Designing a minibinder against a thioesterase

The target is a thioesterase from the Bacteroidota/Chlorobiota group, possibly a single domain of it: MKVNLNKSQLTLKNKFLNPFTFSLYVFLNVPMVWFSGMKVLKLSKNNCIVHLPFKWYYRWQNMNPFKSMYFAVQCMGAEISTASLVSLAITGVHPSIAFIVTSMSSKYFKKATGNVSFTCNDGEAVFNAVEKAKSSNDGVEVKIKTTGTLDDGTIVSEFYFTWSLKQRKN

The starting minibinder has 68 residues: GLTEDEDYITNKLEVKDKDGNVVMTIVGVFDKKERTLDVEVKQYDPDYAPYMSFYLFEAVKPFEGLLH

The two are predicted to dock like this:
């Protein structure tokens, strides 16, 4: 099975992992993500790790009225940890593939009282789904999991996202 | 709407288009004993996918502060 990243995918990976280029990208395209201070810590064909700060001024920016990280901020980090894998998998692929979230679910176990990292380890499932979507005009759905943890490893939340992948008409 | 029984607090939000068709549902269920929150979002019209986070935010607002 070929699992090597193509040239366009390597460029996207490097752009996301570079804090300056990632910051510029989200400032221009997703200002809410930029404001949160989110960073991509790891991105490969197998996984993505996204970091949401909850220190200094980011604590104020990302808090709810009860002084913990807002559910919406967590959801944003969880989404990006899965969307980065999907974006990586479809970049430079022919025919061109559109992607969209069709559903999500989440569980919130504990208040998020510090920095939260979202880890998605379902890269293989995403890349396989893209290969299926390349072979057919029928849409393909993939359900993938991402887990929110504090710096000490405490699990505070868990998300599933269902991504729909379909060849673009043009 | 928000409902409550002995064990659970539930908030169900239905998003409708101008014609009354449900285009998205969001259900949050808080377990009073375990003090955990489960949320499920399903969208039926792709045109409303960009609004998913806004409606999620509204649906989970009543549950802020209830976790351990």
């Amino acid at each position: 099975m070929k699992v090597n990243l193509n040239k366009s995918q390597l460029t996207l990976k490097n752009k996301f992992l570079n804090p300056f280029t990632f910051s510029l990208y989200v400032f221009l395209n997703v200002p809410m993500v930029w404001f949160s201070g989110m960073k991509v810590l790891k991105l490969s064909k197998n996984n993505c790790i996204v970091h949401l700060p909850f220190k200094w001024y980011y604590r104020w920016q990302n808090m709810n009225p009860f002084k913990s990280m807002y559910f919406a901020v967590q959801c944003m980090g969880a989404e990006i940890s899965t969307a980065s894998l999907v974006s990586l998998a479809i970049t430079g692929v022919h025919p061109s593939i559109a992607f969209i979230v069709t559903s999500m679910s989440s569980k919130y176990f504990k208040k998020a009282t510090g920095n939260v990292s979202f880890t998605c380890n379902d890269g293989e499932a995403v890349f396989n789904a893209v290969e299926k979507a390349k072979s057919s005009n029928d849409g393909v759905e993939v359900k993938i999991k991402t887990t929110g943890t504090l710096d000490d490893g405490t699990i505070v939340s868990e998300f599933y996202f269902t991504w729909s992948l379909k060849q673009r008409k043009n | 709407g928000l409902t409550e029984d002995e064990d659970y607090i539930t908030n169900k939000l239905e998003v409708k288009d101008k014609d009354g068709n449900v285009v998205m549902t969001i259900v949050g269920v808080f377990d009073k004993k375990e003090r955990t929150l489960d949320v499920e979002v399903k969208q039926y019209d792709p045109d409303y996918a960009p609004y998913m986070s806004f409606y999620l935010f509204e649906a989970v607002k009543p549950f802020e502060g209830l976790l351990h």

All structures and changes in binding described here are predictions, not measurements.

The first variant, E64R, is inferior by the score to the starting design. It reverses the charge of a residue in a binder loop. Neither version can be placed reliably on the target, so no contact explains the loss.

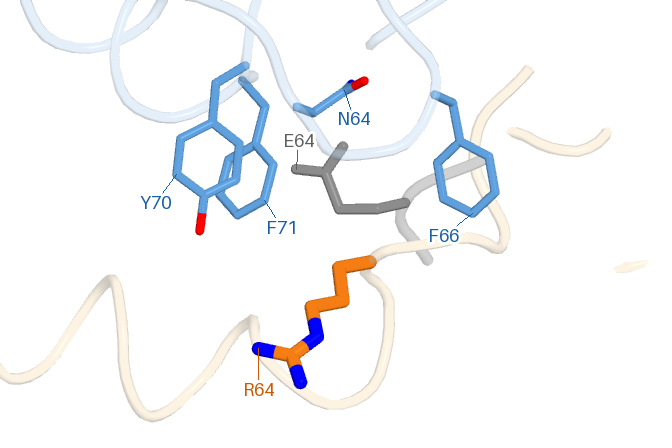
E64R is shown with the old side chain in gray, the new one in orange, and target residues Asn64, Phe66, Tyr70 and Phe71 in blue. Only one of the repeated predictions is pictured each time, with dashes for its possible hydrogen bonds; a bond that most other predictions lack is treated as absent in the text.

F63S, in the binder's helix, also proves inferior. Trading a large aromatic ring for a small polar group might cost the binder some internal packing, but its position on the target remains uncertain.

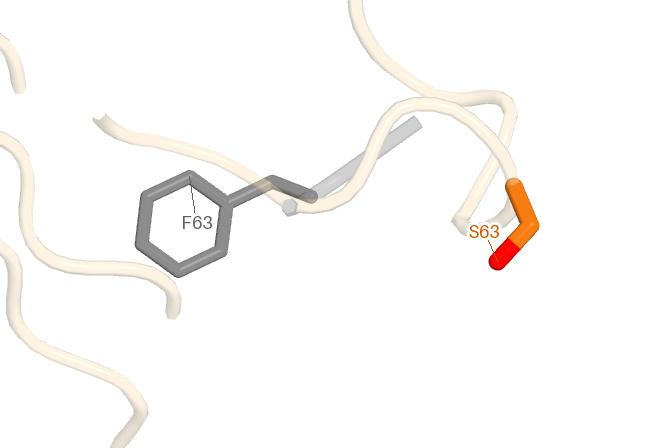
F63S is shown with the old binder laid onto the new pose and no target residue near enough to draw.

With V39L, the score is essentially unchanged. The substitution lengthens a hydrophobic side chain on the binder's fourth strand without settling how the two proteins meet.

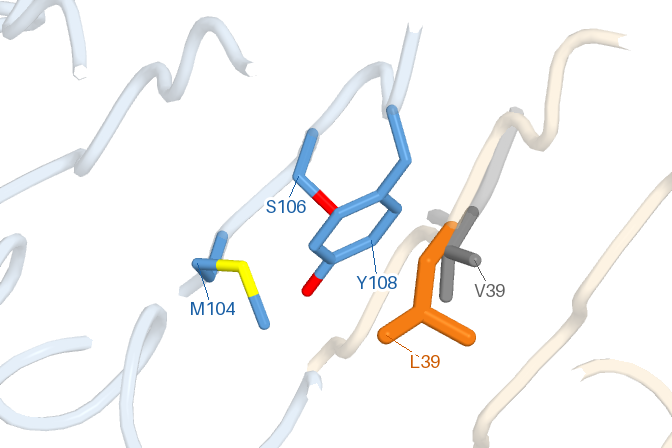
V39L appears with target residues Met104, Ser106 and Tyr108.

Q43L, further along that strand, comes out level with the start. A polar amide gives way to a hydrocarbon, but there is still no dependable interface to inspect, and the substitution is not kept.

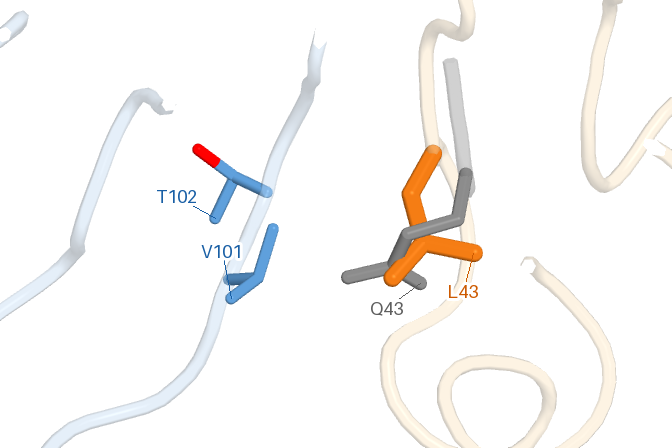
Q43L is drawn with the target's Val101 and Thr102.

The pair E40L/E64D makes little difference to the score. It removes a negative charge from the fourth strand and shortens the acidic loop residue. The binder's placement stays unresolved, and the two effects cannot be separated.

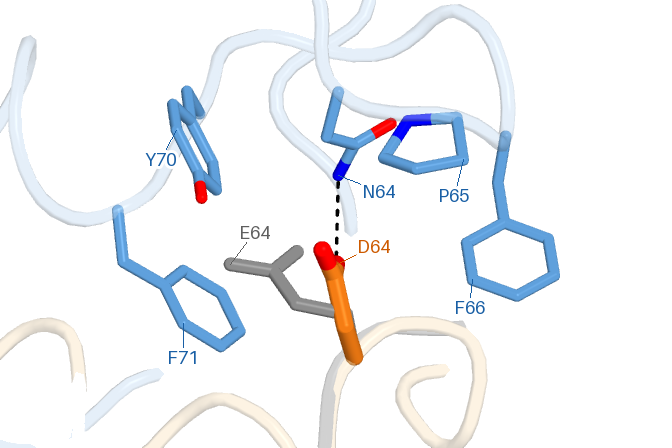
E64D is shown with target residues Asn64, Pro65, Phe66, Tyr70 and Phe71.

A49R is neither superior nor inferior to the start. It puts a long, positively charged side chain on the binder's helix, again with no trustworthy contacts to interpret.

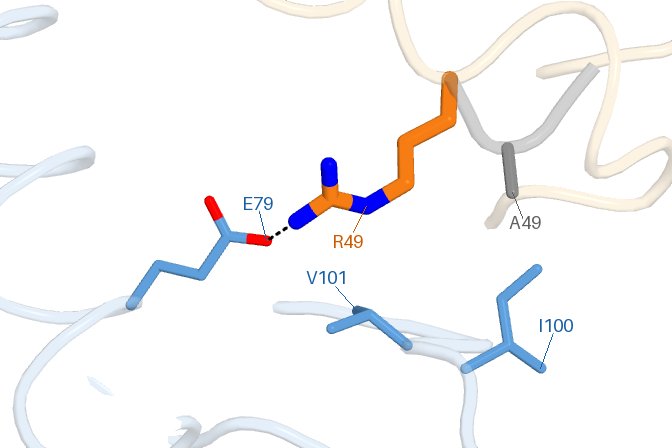
A49R appears with the target's Glu79, Ile100 and Val101.

By the score, V60H is inferior to the start. A small hydrophobic helix residue becomes a more polar ring. The position may prefer a nonpolar side chain, though neither model is reliable enough to show why.

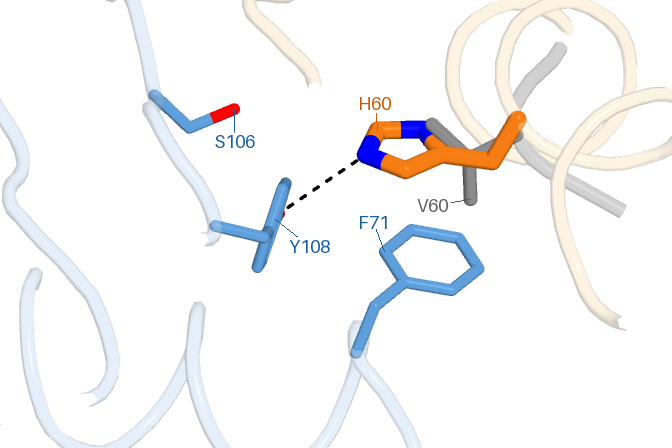
V60H is drawn with target residues Phe71, Ser106 and Tyr108.

G65D leaves the score about where it was. This variant does take up a credible position, with the new loop aspartate resting against the target's Phe66. A carboxylate is a modest partner for a nonpolar ring, which may be why nothing is gained. The starting design remains the current lead.

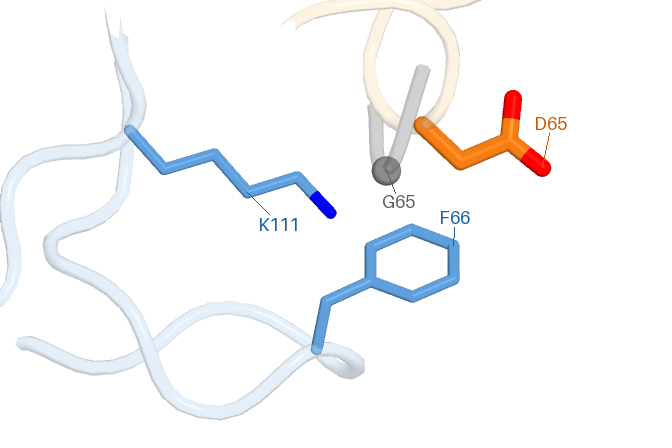
G65D is shown with the target's Phe66 and Lys111.

V60L is superior by the score and becomes the current lead. Where the valine version had no well-defined placement, Leu60 on the binder's helix lies against the target's Phe71. Leucine reaches further than valine and generally sits more comfortably in a helix. Since histidine was inferior here, the likely benefit is extra reach that stays nonpolar.

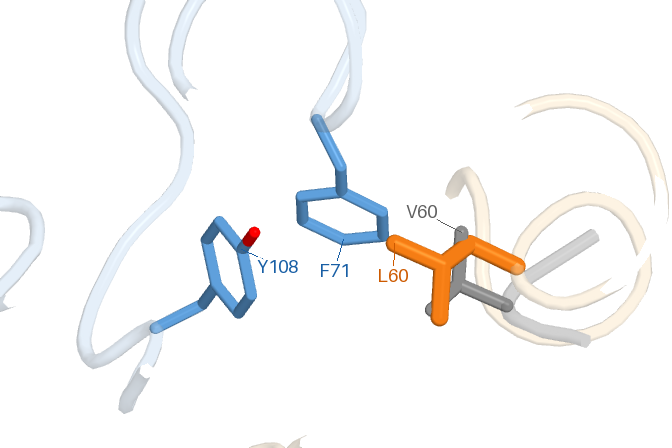
V60L appears with target residues Phe71 and Tyr108.

Added to that design, S53H is far superior and is carried forward. The helix residue Ser53 only grazed the target's Met32. His53 fits against the target's Cys75 and Met76 and forms a hydrogen bond with its Glu79. Histidine seems well matched to this mixed patch, offering a flat ring to the sulfur-containing side chains and a hydrogen bond donor to the acid.

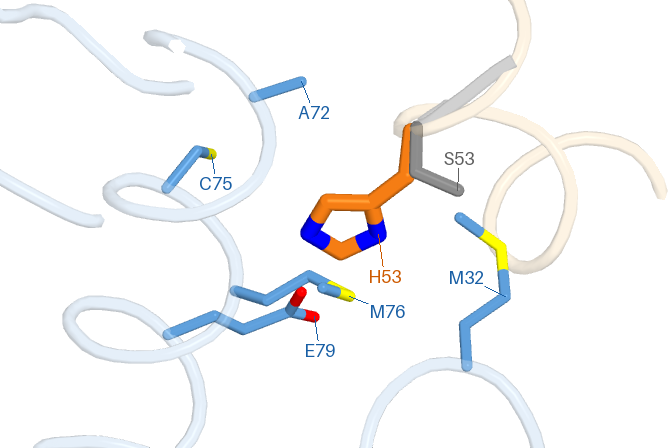
S53H is drawn with the target's Met32, Ala72, Cys75, Met76 and Glu79.

E40P turns out far inferior to the current lead. The binder's Glu40 lay against the target's Ser105, whereas proline only brushes that residue and Met104. This binder strand pairs with a target strand through backbone hydrogen bonds, and proline, with its constrained ring and missing amide hydrogen, probably disturbs the sheet. A new contact between the binder's Leu56 and the target's Met104 does not compensate.

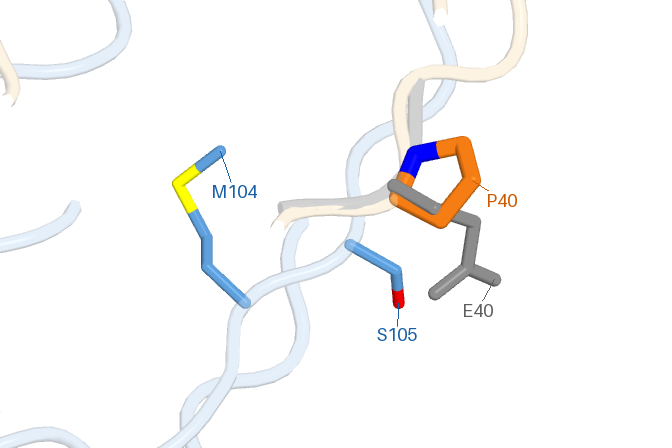
E40P is shown with target residues Met104 and Ser105.

V41A scores on a par with the current lead and is not adopted. Alanine keeps this strand position's backbone hydrogen bond to the target's Met104 but loses valine's packing against it. The binder's Leu56 now meets that methionine, which may make up the difference.

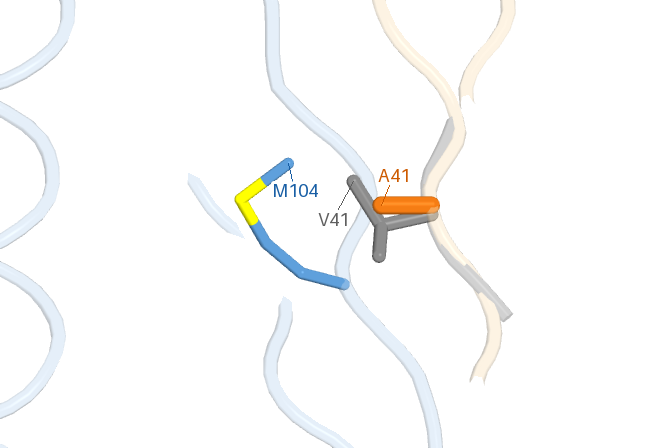
V41A appears with the target's Met104.

The score hardly moves with T36R, so threonine stays. On the fourth strand, arginine preserves the contact with the target's Phe109 and adds one with Lys107, while the binder's Leu67 also reaches Phe109. However, arginine brings its positive charge close to that of the target lysine, and repulsion may cancel the added packing.

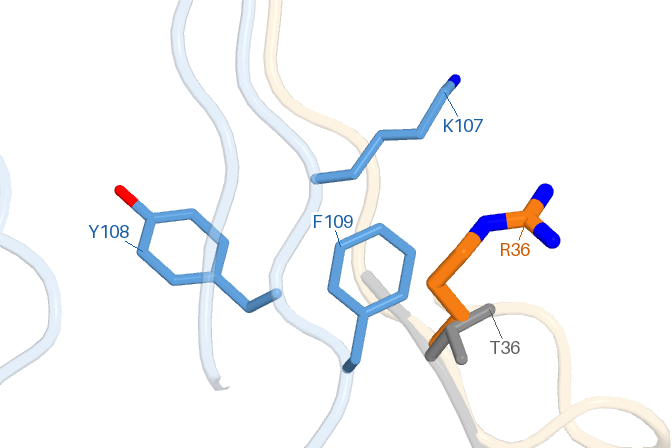
T36R is drawn with target residues Lys107, Tyr108 and Phe109.

Q43L, now made in the design carrying V60L/S53H, is superior by the score and joins the current lead. Glutamine's hydrogen bond to the backbone of the target's Val101 is replaced by leucine packing against Val101 and Thr102, and the backbone pairing with Thr102 survives. Elsewhere, the binder's His53 gains packing with the target's Glu79, while its Glu40 loses contact with the target's Ser105. The same substitution was neutral earlier, which suggests that leucine helps only once the binder is well seated.

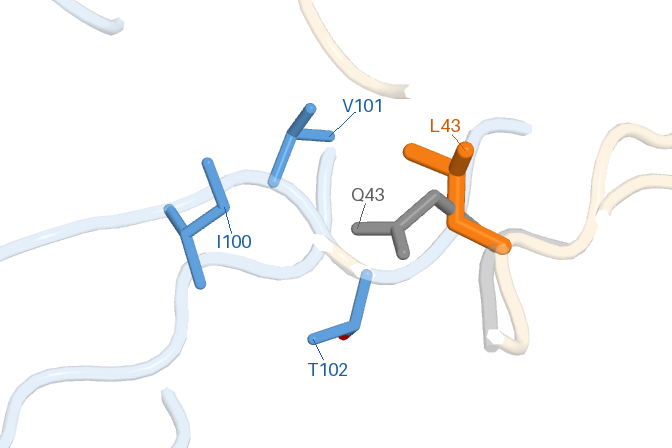
Q43L is shown with the target's Ile100, Val101 and Thr102.

K42Q/A49N is superior to that design, and both substitutions are kept. Strand position 42 only skims the target's Thr102 and Ser103, as either lysine or glutamine. On the helix, Ala49 scarcely reached the target's Val101, but Asn49 forms a hydrogen bond to its backbone. The binder's Glu40 regains the target's Ser105 and its Phe54 picks up the target's Met32, while its His53 gives up the extra packing on Glu79. The new hydrogen bond is a plausible contributor, but neither substitution is tested alone, so the credit belongs to the pair.

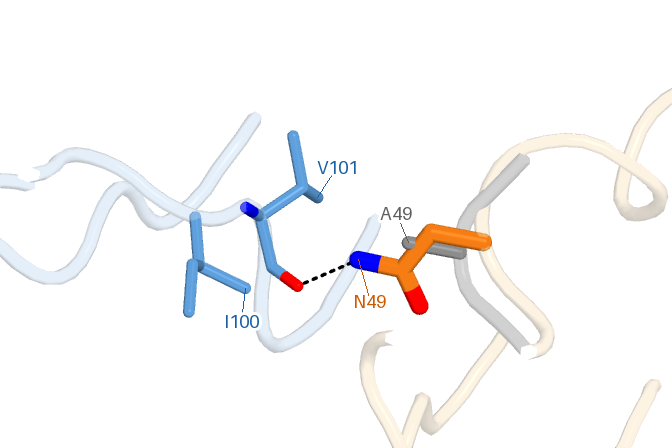
A49N appears with target residues Ile100 and Val101.

By the score, E64V is inferior by a wide margin. The binder's Glu64 nestled among the target's Asn64, Phe66, Tyr70 and Phe71, making hydrogen bonds to that asparagine and to the backbone of Phe71. Valine still touches the first three but loses Phe71 and the hydrogen bonds, which suggests that this aromatic patch also needs a polar partner. Packing against the target's Met32, Val73 and Val101 is lost too, and new contacts with its Thr102 and Met104 do not rescue the variant.

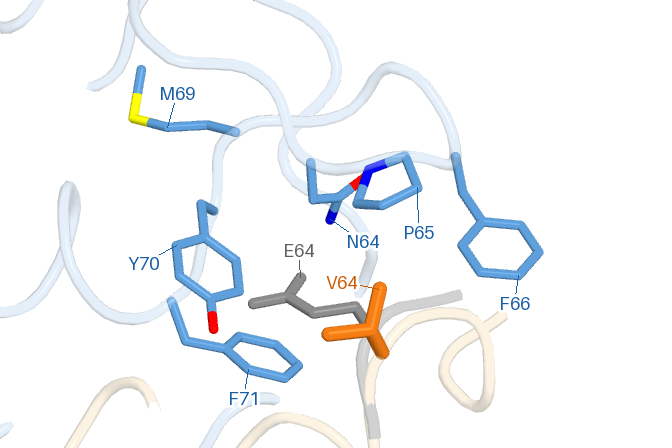
E64V is drawn with the target's Asn64, Pro65, Phe66, Met69, Tyr70 and Phe71.

L37I is far inferior to the current lead. Both side chains sit against the target's Phe71 and Tyr108, and the strand's backbone hydrogen bond to Tyr108 remains. The binder's Phe57 loses the target's Val73, while contacts appear with the target's Thr102, Met104 and Tyr108. These shifts do not readily explain so large a drop. Isoleucine branches closer to the backbone and may fit less well beside the two rings.

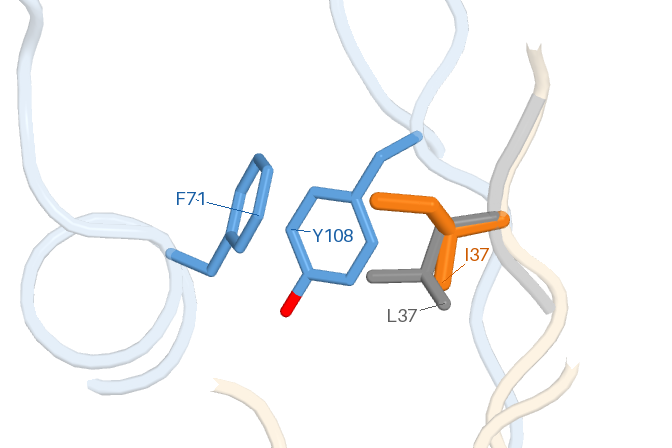
L37I is shown with target residues Phe71 and Tyr108.

For F57M/G65M, the result is also far inferior by the score. The helix residue Phe57 spanned the target's Met32, Tyr70, Ala72 and Val73, and methionine retains only Tyr70 and Ala72. In the loop, Met65 leans on the target's Phe66, which glycine hardly reached. The binder's Leu43, Pro46 and Phe54 lose packing contacts, while its Asn49 and Leu56 gain some and its Asp38 forms a salt bridge with the target's Lys107. Losing the broad aromatic ring could explain the drop, but the loop substitution may share the blame.

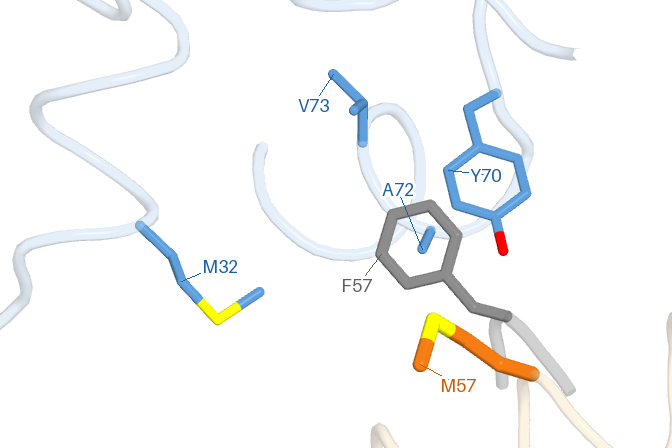
F57M appears with the target's Met32, Tyr70, Ala72 and Val73.

The best design overall carries K42Q/Q43L/A49N/S53H/V60L. It is far superior to the start by the score, and its interface is predicted with confidence.

Its sequence is: GLTEDEDYITNKLEVKDKDGNVVMTIVGVFDKKERTLDVEVQLYDPDYNPYMHFYLFEALKPFEGLLH

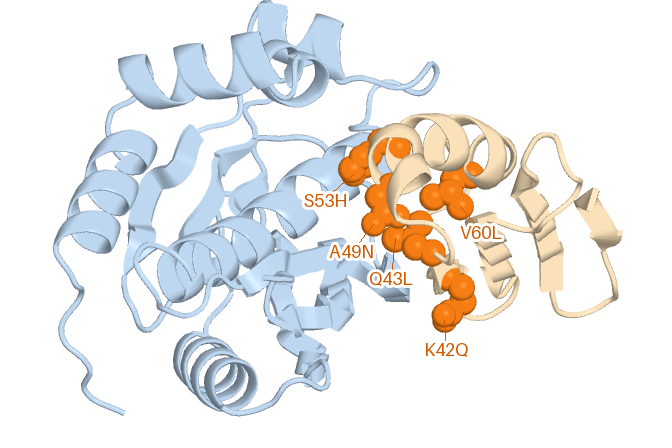
The final complex is shown with the target in pale blue, the binder in pale orange and the side chains that differ from the start as orange spheres.

Against this target, the predictions favor a binder that pairs a strand with the target's own and lays a helix alongside. Binder positions 37, 39, 41 and 43 make backbone hydrogen bonds to the target's Tyr108, Ser106, Met104 and Thr102, respectively. Leucine is preferred at 37 and, once the binder is seated, at 43, while 41 tolerates alanine.

On the binder's helix, predicted binding is best with histidine at 53, facing the target's Cys75, Met76 and Glu79, and a nonpolar leucine at 60, facing its Phe71. The evidence for a hydrogen-bonding asparagine at 49 and an aromatic ring at 57 is less direct, because it comes from paired substitutions. In the following loop, the models favor glutamate at 64, which can reach the target's Asn64 and the backbone of its Phe71.

The predictions argue against proline at binder position 40, isoleucine at 37, valine at 64, and methionines at 57 and 65 together. Histidine at 60, serine at 63 and arginine at 64 are also disfavored, though they were tried only before the binder had a clear place on the target.